# Mutating a minibinder against a bacterial integron gene cassette protein

Target, a bacterial integron gene cassette protein: MGMFDEVRFSYRMPDGFKGGSFQTKSLDCLMDMYEVTPAGRLVRTHVFEETDRPLGDMNFSGELHMRGEFGGGDYTLEFVDGSLAAIRCKGIAGRLLFDPAHCINEQNDIMNA

Starting minibinder: MSEEKIERMVDDYVKRFEERDKISRDLGLKDLPGFDPKEAEENFKEYIEEIKEMAREHLRKNN

Structure prediction before any mutation:
Amino acid sequence: MGMFDEVRFSYRMPDGFKGGSFQTKSLDCLMDMYEVTPAGRLVRTHVFEETDRPLGDMNFSGELHMRGEFGGGDYTLEFVDGSLAAIRCKGIAGRLLFDPAHCINEQNDIMNA
Amino acid sequence: MSEEKIERMVDDYVKRFEERDKISRDLGLKDLPGFDPKEAEENFKEYIEEIKEMAREHLRKNN
Repeated sequence: MGMFDEVRFSYRMPDGFKGGSFQTKSLDCLMDMYEVTPAGRLVRTHVFEETDRPLGDMNFSGELHMRGEFGGGDYTLEFVDGSLAAIRCKGIAGRLLFDPAHCINEQNDIMNA
Repeated sequence: MSEEKIERMVDDYVKRFEERDKISRDLGLKDLPGFDPKEAEENFKEYIEEIKEMAREHLRKNN
């Protein structure tokens, strides 16, 4: 089905996209909401349906394919042992190591912009 | 699940989705050449309606 999940990742992507919102089909596609934290952890922050699925750290490993909403590109996040290790961006050669210095101060930047 | 409950769940989802995605839209689009605020707002409204229908379809299929 054409279902997806939402991912927030407040990070300056390799292609310059900084909108912070993405859609993915690499998870359960239940219209749940997730965040990639500055520590590189994938966290489920909201569940759409009333359910016993817990919120919190997913300890996710593997590839998370996602598309940036509103002017973003196509990306792959590579998670190793539950932590984001590298990012690939369609149209840019190679993999780029996750660097917390590229994280955007999501609260203060939005409130002070 | 009743239609009333479906609409309540969809409204709650869209409210959270709309607030976050409007901010993200503004951050992602404002620096692009050819940005037109009226067109962006119309496209956002269409996008939100699409999300509502997907949410309804999902809930109806699972109930």

Nothing here is measured in a laboratory: the structures are predicted, and each mutation's effect is judged by computation.

## Mutant 1: Y47F

Y47, in the binder's second helix, hydrogen-bonds to target Q23 and E69 and rests against F70. With phenylalanine here, predicted binding is about the same, and the starting design remains the incumbent. The ring touches target Q23 and F70 without either hydrogen bond, which suggests that the hydroxyl adds little.

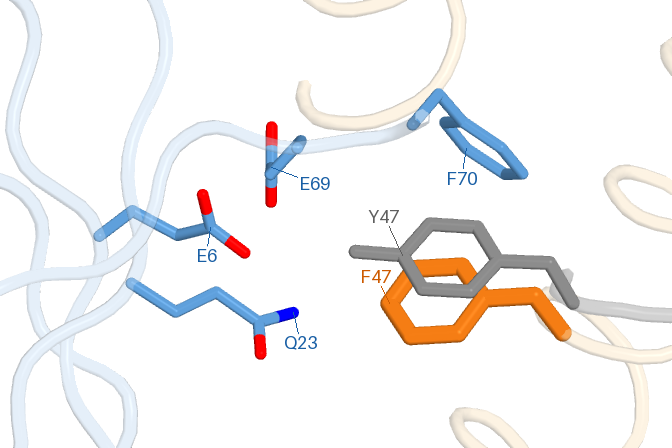
Y47F beside target E6, Q23, E69 and F70, with the old side chain gray, the new one orange and target residues blue. Only one of the repeated predictions is pictured each time, with dashes for its possible hydrogen bonds; only those that persist from model to model count as bonds in the text.

## Mutant 2: R16L

In the binder's first helix, R16 lies against target M33 and H46 and hydrogen-bonds to the latter. Leucine leaves computed binding essentially unchanged and is not kept. It touches the same two residues, so nonpolar contact may serve as well as arginine's polar tip.

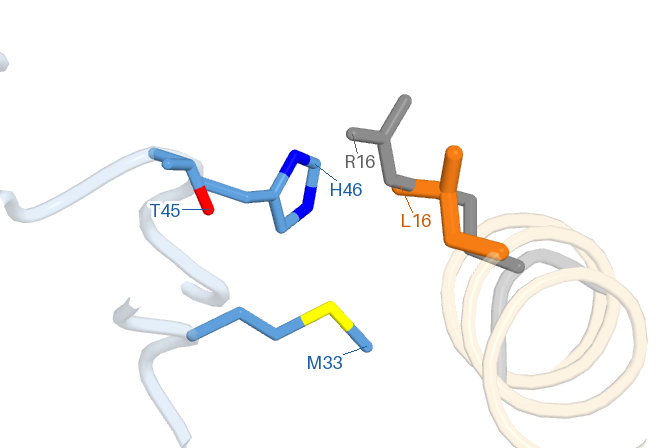
R16L with target M33, T45 and H46.

## Mutant 3: A55L

Binder A55, in helix 2, offers only a methyl group to target M31 and F48. Leucine is expected to enhance affinity, and this mutant becomes the incumbent. L55 has the same partners and probably fills the space against them more completely. Contacts also shift elsewhere: binder F17 trades target M33 for E69 and F70, and binder Y47 reaches target M1.

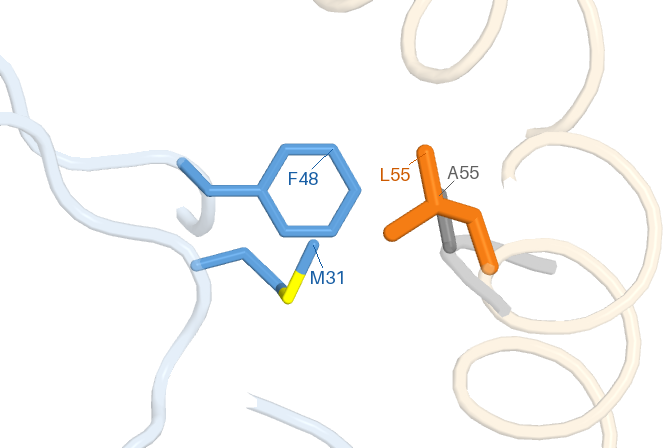
A55L with target M31 and F48.

## Mutant 4: I51Y

In the incumbent, I51 of helix 2 touches target M1. Predicted binding is much weaker with tyrosine, so isoleucine stays. The mutant cannot be placed reliably on the target, leaving no contacts to interpret. One possibility is that the long, rigid ring does not fit where isoleucine does.

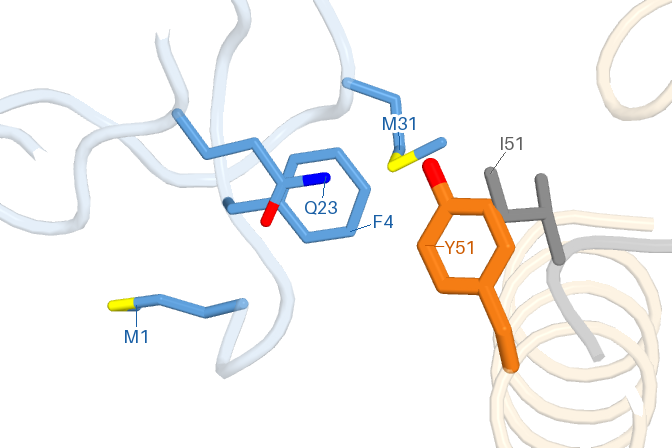
I51Y with target M1, F4, Q23 and M31.

## Mutant 5: Y13E

The ring of binder Y13, in helix 1, lies against target M31 and F48. The glutamate mutant comes out behind in the prediction and is dropped. E13 hydrogen-bonds to target H46 and still touches F48, but loses M31, while binder F17 shifts from target E69 and F70 to M31. The new bond probably cannot repay the cost of putting a charge in place of a ring on this nonpolar patch.

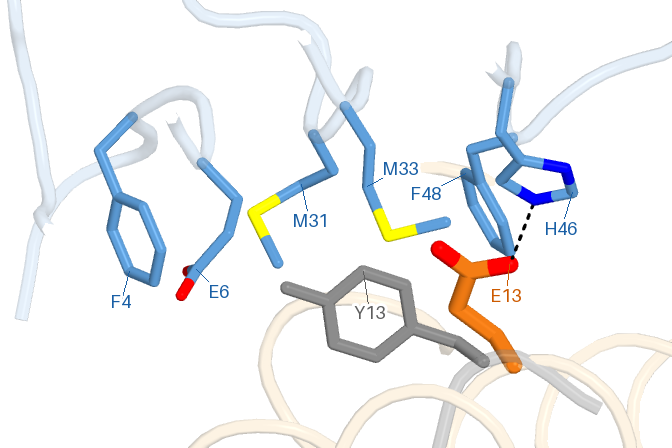
Y13E with target F4, E6, M31, M33, H46 and F48.

## Mutant 6: Y47M

Binder Y47 now touches target M1 and F70 and hydrogen-bonds to Q23. Methionine makes no appreciable difference to predicted binding, and tyrosine is retained. M47 keeps only the contact with target F70, again suggesting that hydrogen bonding here is dispensable.

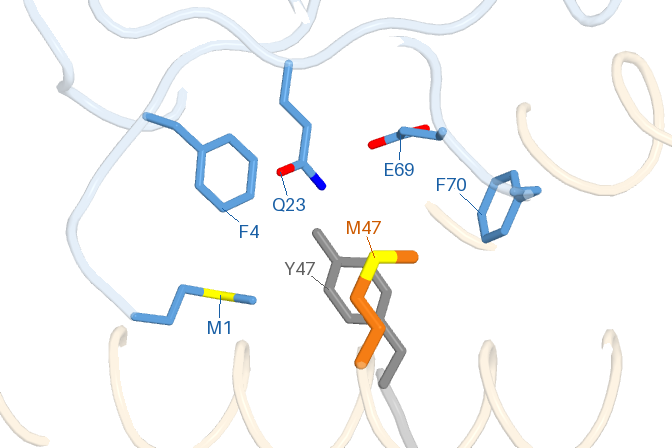
Y47M with target M1, F4, Q23, E69 and F70.

## Mutant 7: F17L

From helix 1, binder F17 meets target E6, E69 and F70. Computed binding holds steady with leucine, and the incumbent stands. L17 only grazes target E6; elsewhere, binder L27 gains target D109 and binder M54 loses target F4. The ring's contacts appear to be weak or easily compensated.

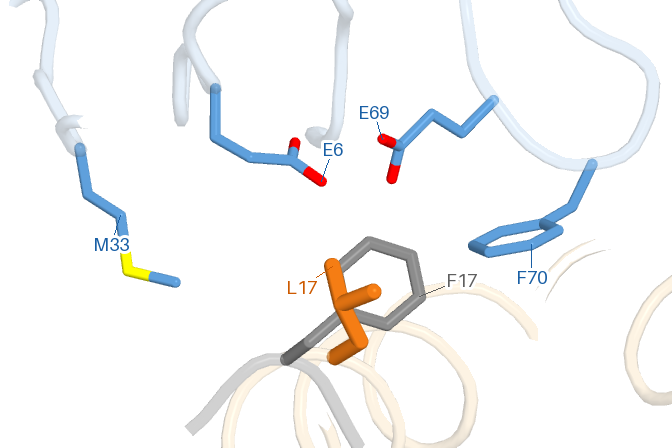
Binder mutation F17L with target E6, M33, E69 and F70.

## Mutant 8: R16L on the A55L background

With L55 in place, binder R16 touches and hydrogen-bonds to target H46 alone. The leucine mutant comes out level in the prediction and is set aside. L16 contacts target M33 and H46, apparently an even exchange for the hydrogen bond.

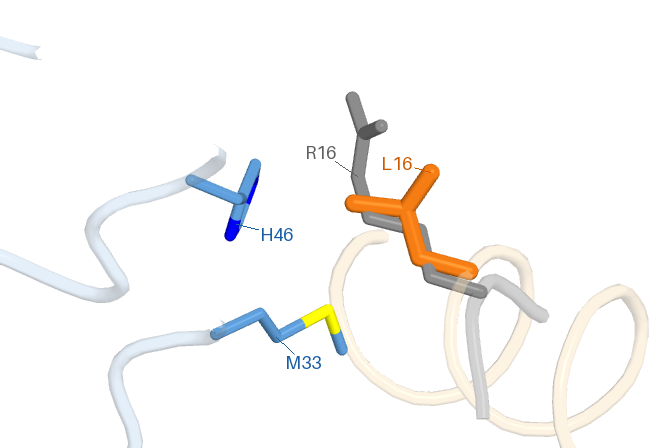
R16L with target M33 and H46.

## Mutant 9: R16N

Asparagine puts a short polar group in place of binder R16, which reaches target H46. Affinity is expected to change little, so arginine remains. N16 makes no lasting contact with the target, which implies that this position need not touch it at all.

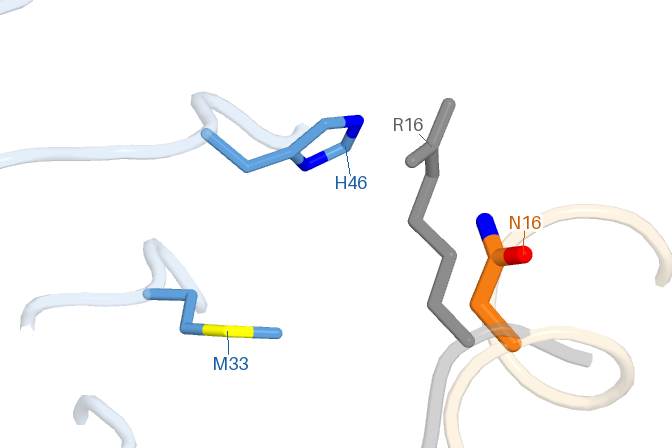
R16N with target M33 and H46.

## Mutant 10: M54S

Binder M54, in helix 2, lies along target M1, G2, M3 and F4 and also touches M31. With serine, computed binding goes down sharply, and the mutation is rejected. No dependable bound arrangement emerges. A small polar side chain probably cannot cover the largely nonpolar N-terminal stretch of the target as methionine does.

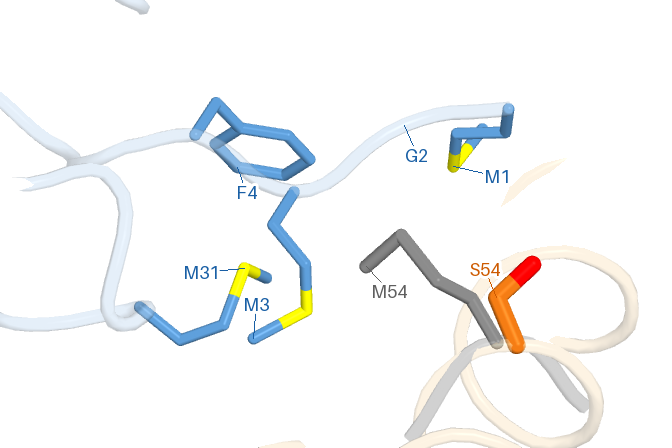
M54S laid onto the incumbent's pose, with target M1, G2, M3, F4 and M31.

## Mutant 11: R16G

Glycine removes the side chain through which binder R16 meets target H46. This mutation is expected to reduce affinity greatly and is not carried forward. The mutant's position on the target is uncertain. Since asparagine is tolerated without a steady contact, losing target H46 is an unlikely cause; more plausibly, glycine's flexibility destabilizes helix 1.

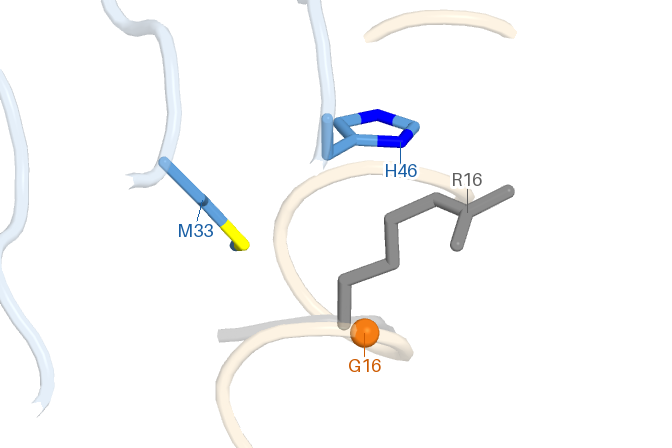
R16G with target M33 and H46.

## Mutant 12: D21F

Binder D21, in helix 1, hydrogen-bonds to target S21, touches F70 and sits near the negative charge of E69. Predicted binding is stronger with phenylalanine, making D21F/A55L the incumbent. F21 gives up the hydrogen bond and rests against target F70. The gain likely comes from removing charge repulsion and pairing two aromatic rings. Other changes may contribute, including a new hydrogen bond from binder Y13 to target E6.

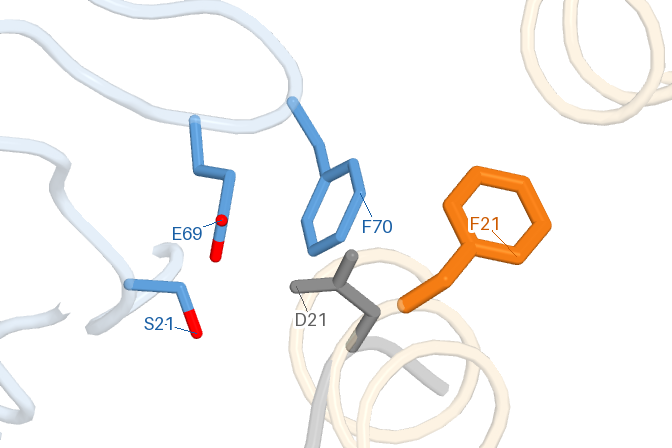
D21F with target S21, E69 and F70.

## Mutant 13: H58Y

Near the end of helix 2, binder H58 touches target M3 and hydrogen-bonds to E49. Tyrosine roughly ties with it in the prediction, so histidine stays. Y58 preserves both interactions and also leans on target E49. Either polar ring seems able to do the job.

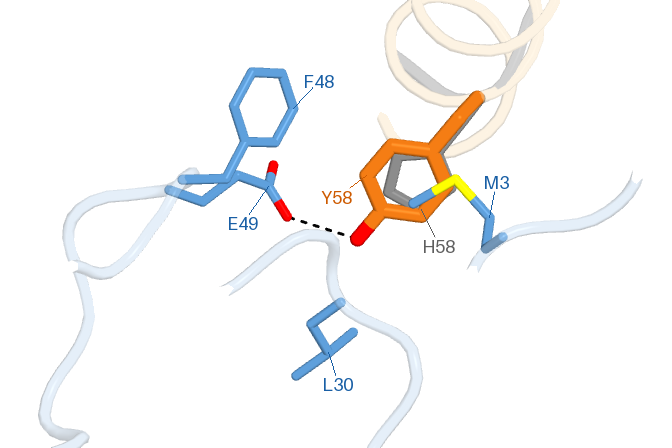
H58Y with target M3, L30, F48 and E49.

## Mutant 14: S24L

Binder S24, in helix 1, sits against target G19 and F70 and hydrogen-bonds to the G19 backbone. The leucine mutant comes out far behind in the prediction and is discarded. L24 touches the same two residues, but its side chain cannot form that bond. A site so close to the target's backbone probably calls for a small, polar residue.

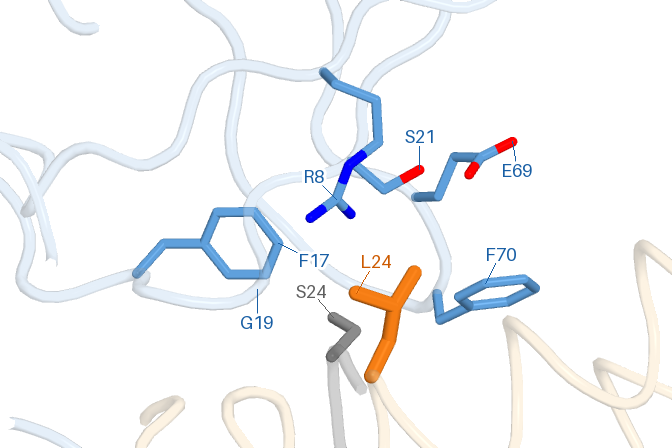
S24L with target R8, F17, G19, S21, E69 and F70.

## Mutant 15: Y47L

In the current incumbent, Y47 contacts target M1 and hydrogen-bonds to Q23. Computed binding scarcely moves with leucine, which is not adopted. L47 keeps the contact with target M1. Together with phenylalanine and methionine, this suggests that various sizeable nonpolar side chains suffice here.

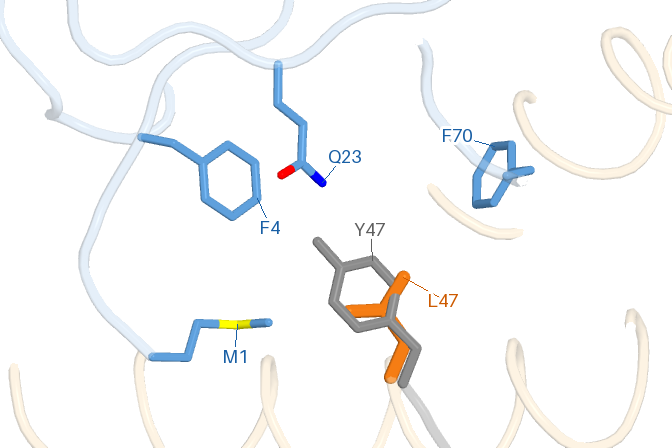
Y47L with target M1, F4, Q23 and F70.

## Mutant 16: I23F

Binder I23, in helix 1, only brushes target R8, E106 and I110. With phenylalanine, computed binding goes up, and the mutation joins the incumbent. F23 settles against target R8 and G20, probably because a flat ring reaches farther and suits both an arginine side chain and the exposed backbone of a glycine. Binder Y13 and R16 also gain contact with target M33. Binder S24 loses its bond to target G19, and in this model bonds to the backbone of target S21.

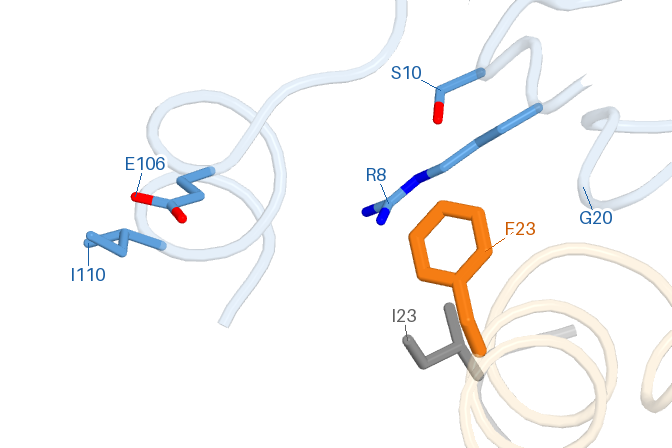
I23F with target R8, S10, G20, E106 and I110.

## D21F/I23F/A55L

The best design overall carries D21F/I23F/A55L. Its predicted binding is far stronger than that of the starting design, and its interface is modelled with confidence.

Final sequence: MSEEKIERMVDDYVKRFEERFKFSRDLGLKDLPGFDPKEAEENFKEYIEEIKEMLREHLRKNN

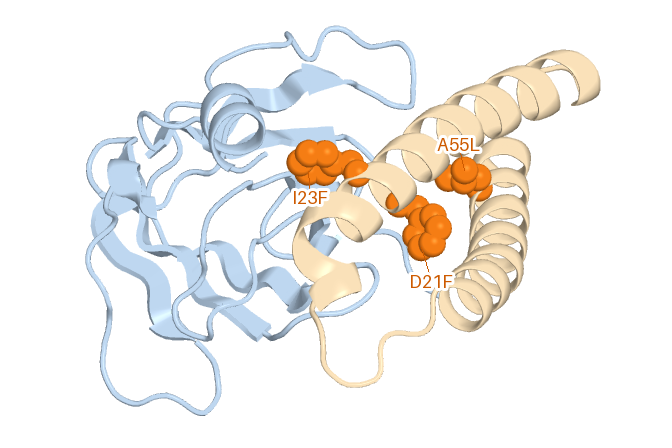
The whole complex, with the target pale blue, the binder pale orange and the D21F/I23F/A55L side chains as orange spheres.

## What this target wants from a binder

The predictions favor nonpolar coverage of two target regions. One comprises the N-terminal residues, M31 and F48, and is met by binder Y13, I51, M54 and L55. Leucine is preferred to alanine at 55, but fit appears to matter as well as size, since isoleucine is much preferred to tyrosine at 51. The other region surrounds target F70, where phenylalanine at binder position 21 does better than an acid close to target E69. Nearby, the predictions favor an aromatic ring at binder position 23, against target R8 and G20, and a small hydrogen-bonding residue at position 24.

Other binder positions are more permissive in the predictions despite their contacts. Position 47 accepts phenylalanine, methionine or leucine, 17 accepts leucine, 58 accepts tyrosine, and 16 accepts leucine or asparagine. The predictions argue against negative charge at 13 or 21, a bulky ring at 51, a small polar residue at 54, a larger nonpolar one at 24, and glycine within the helix at 16.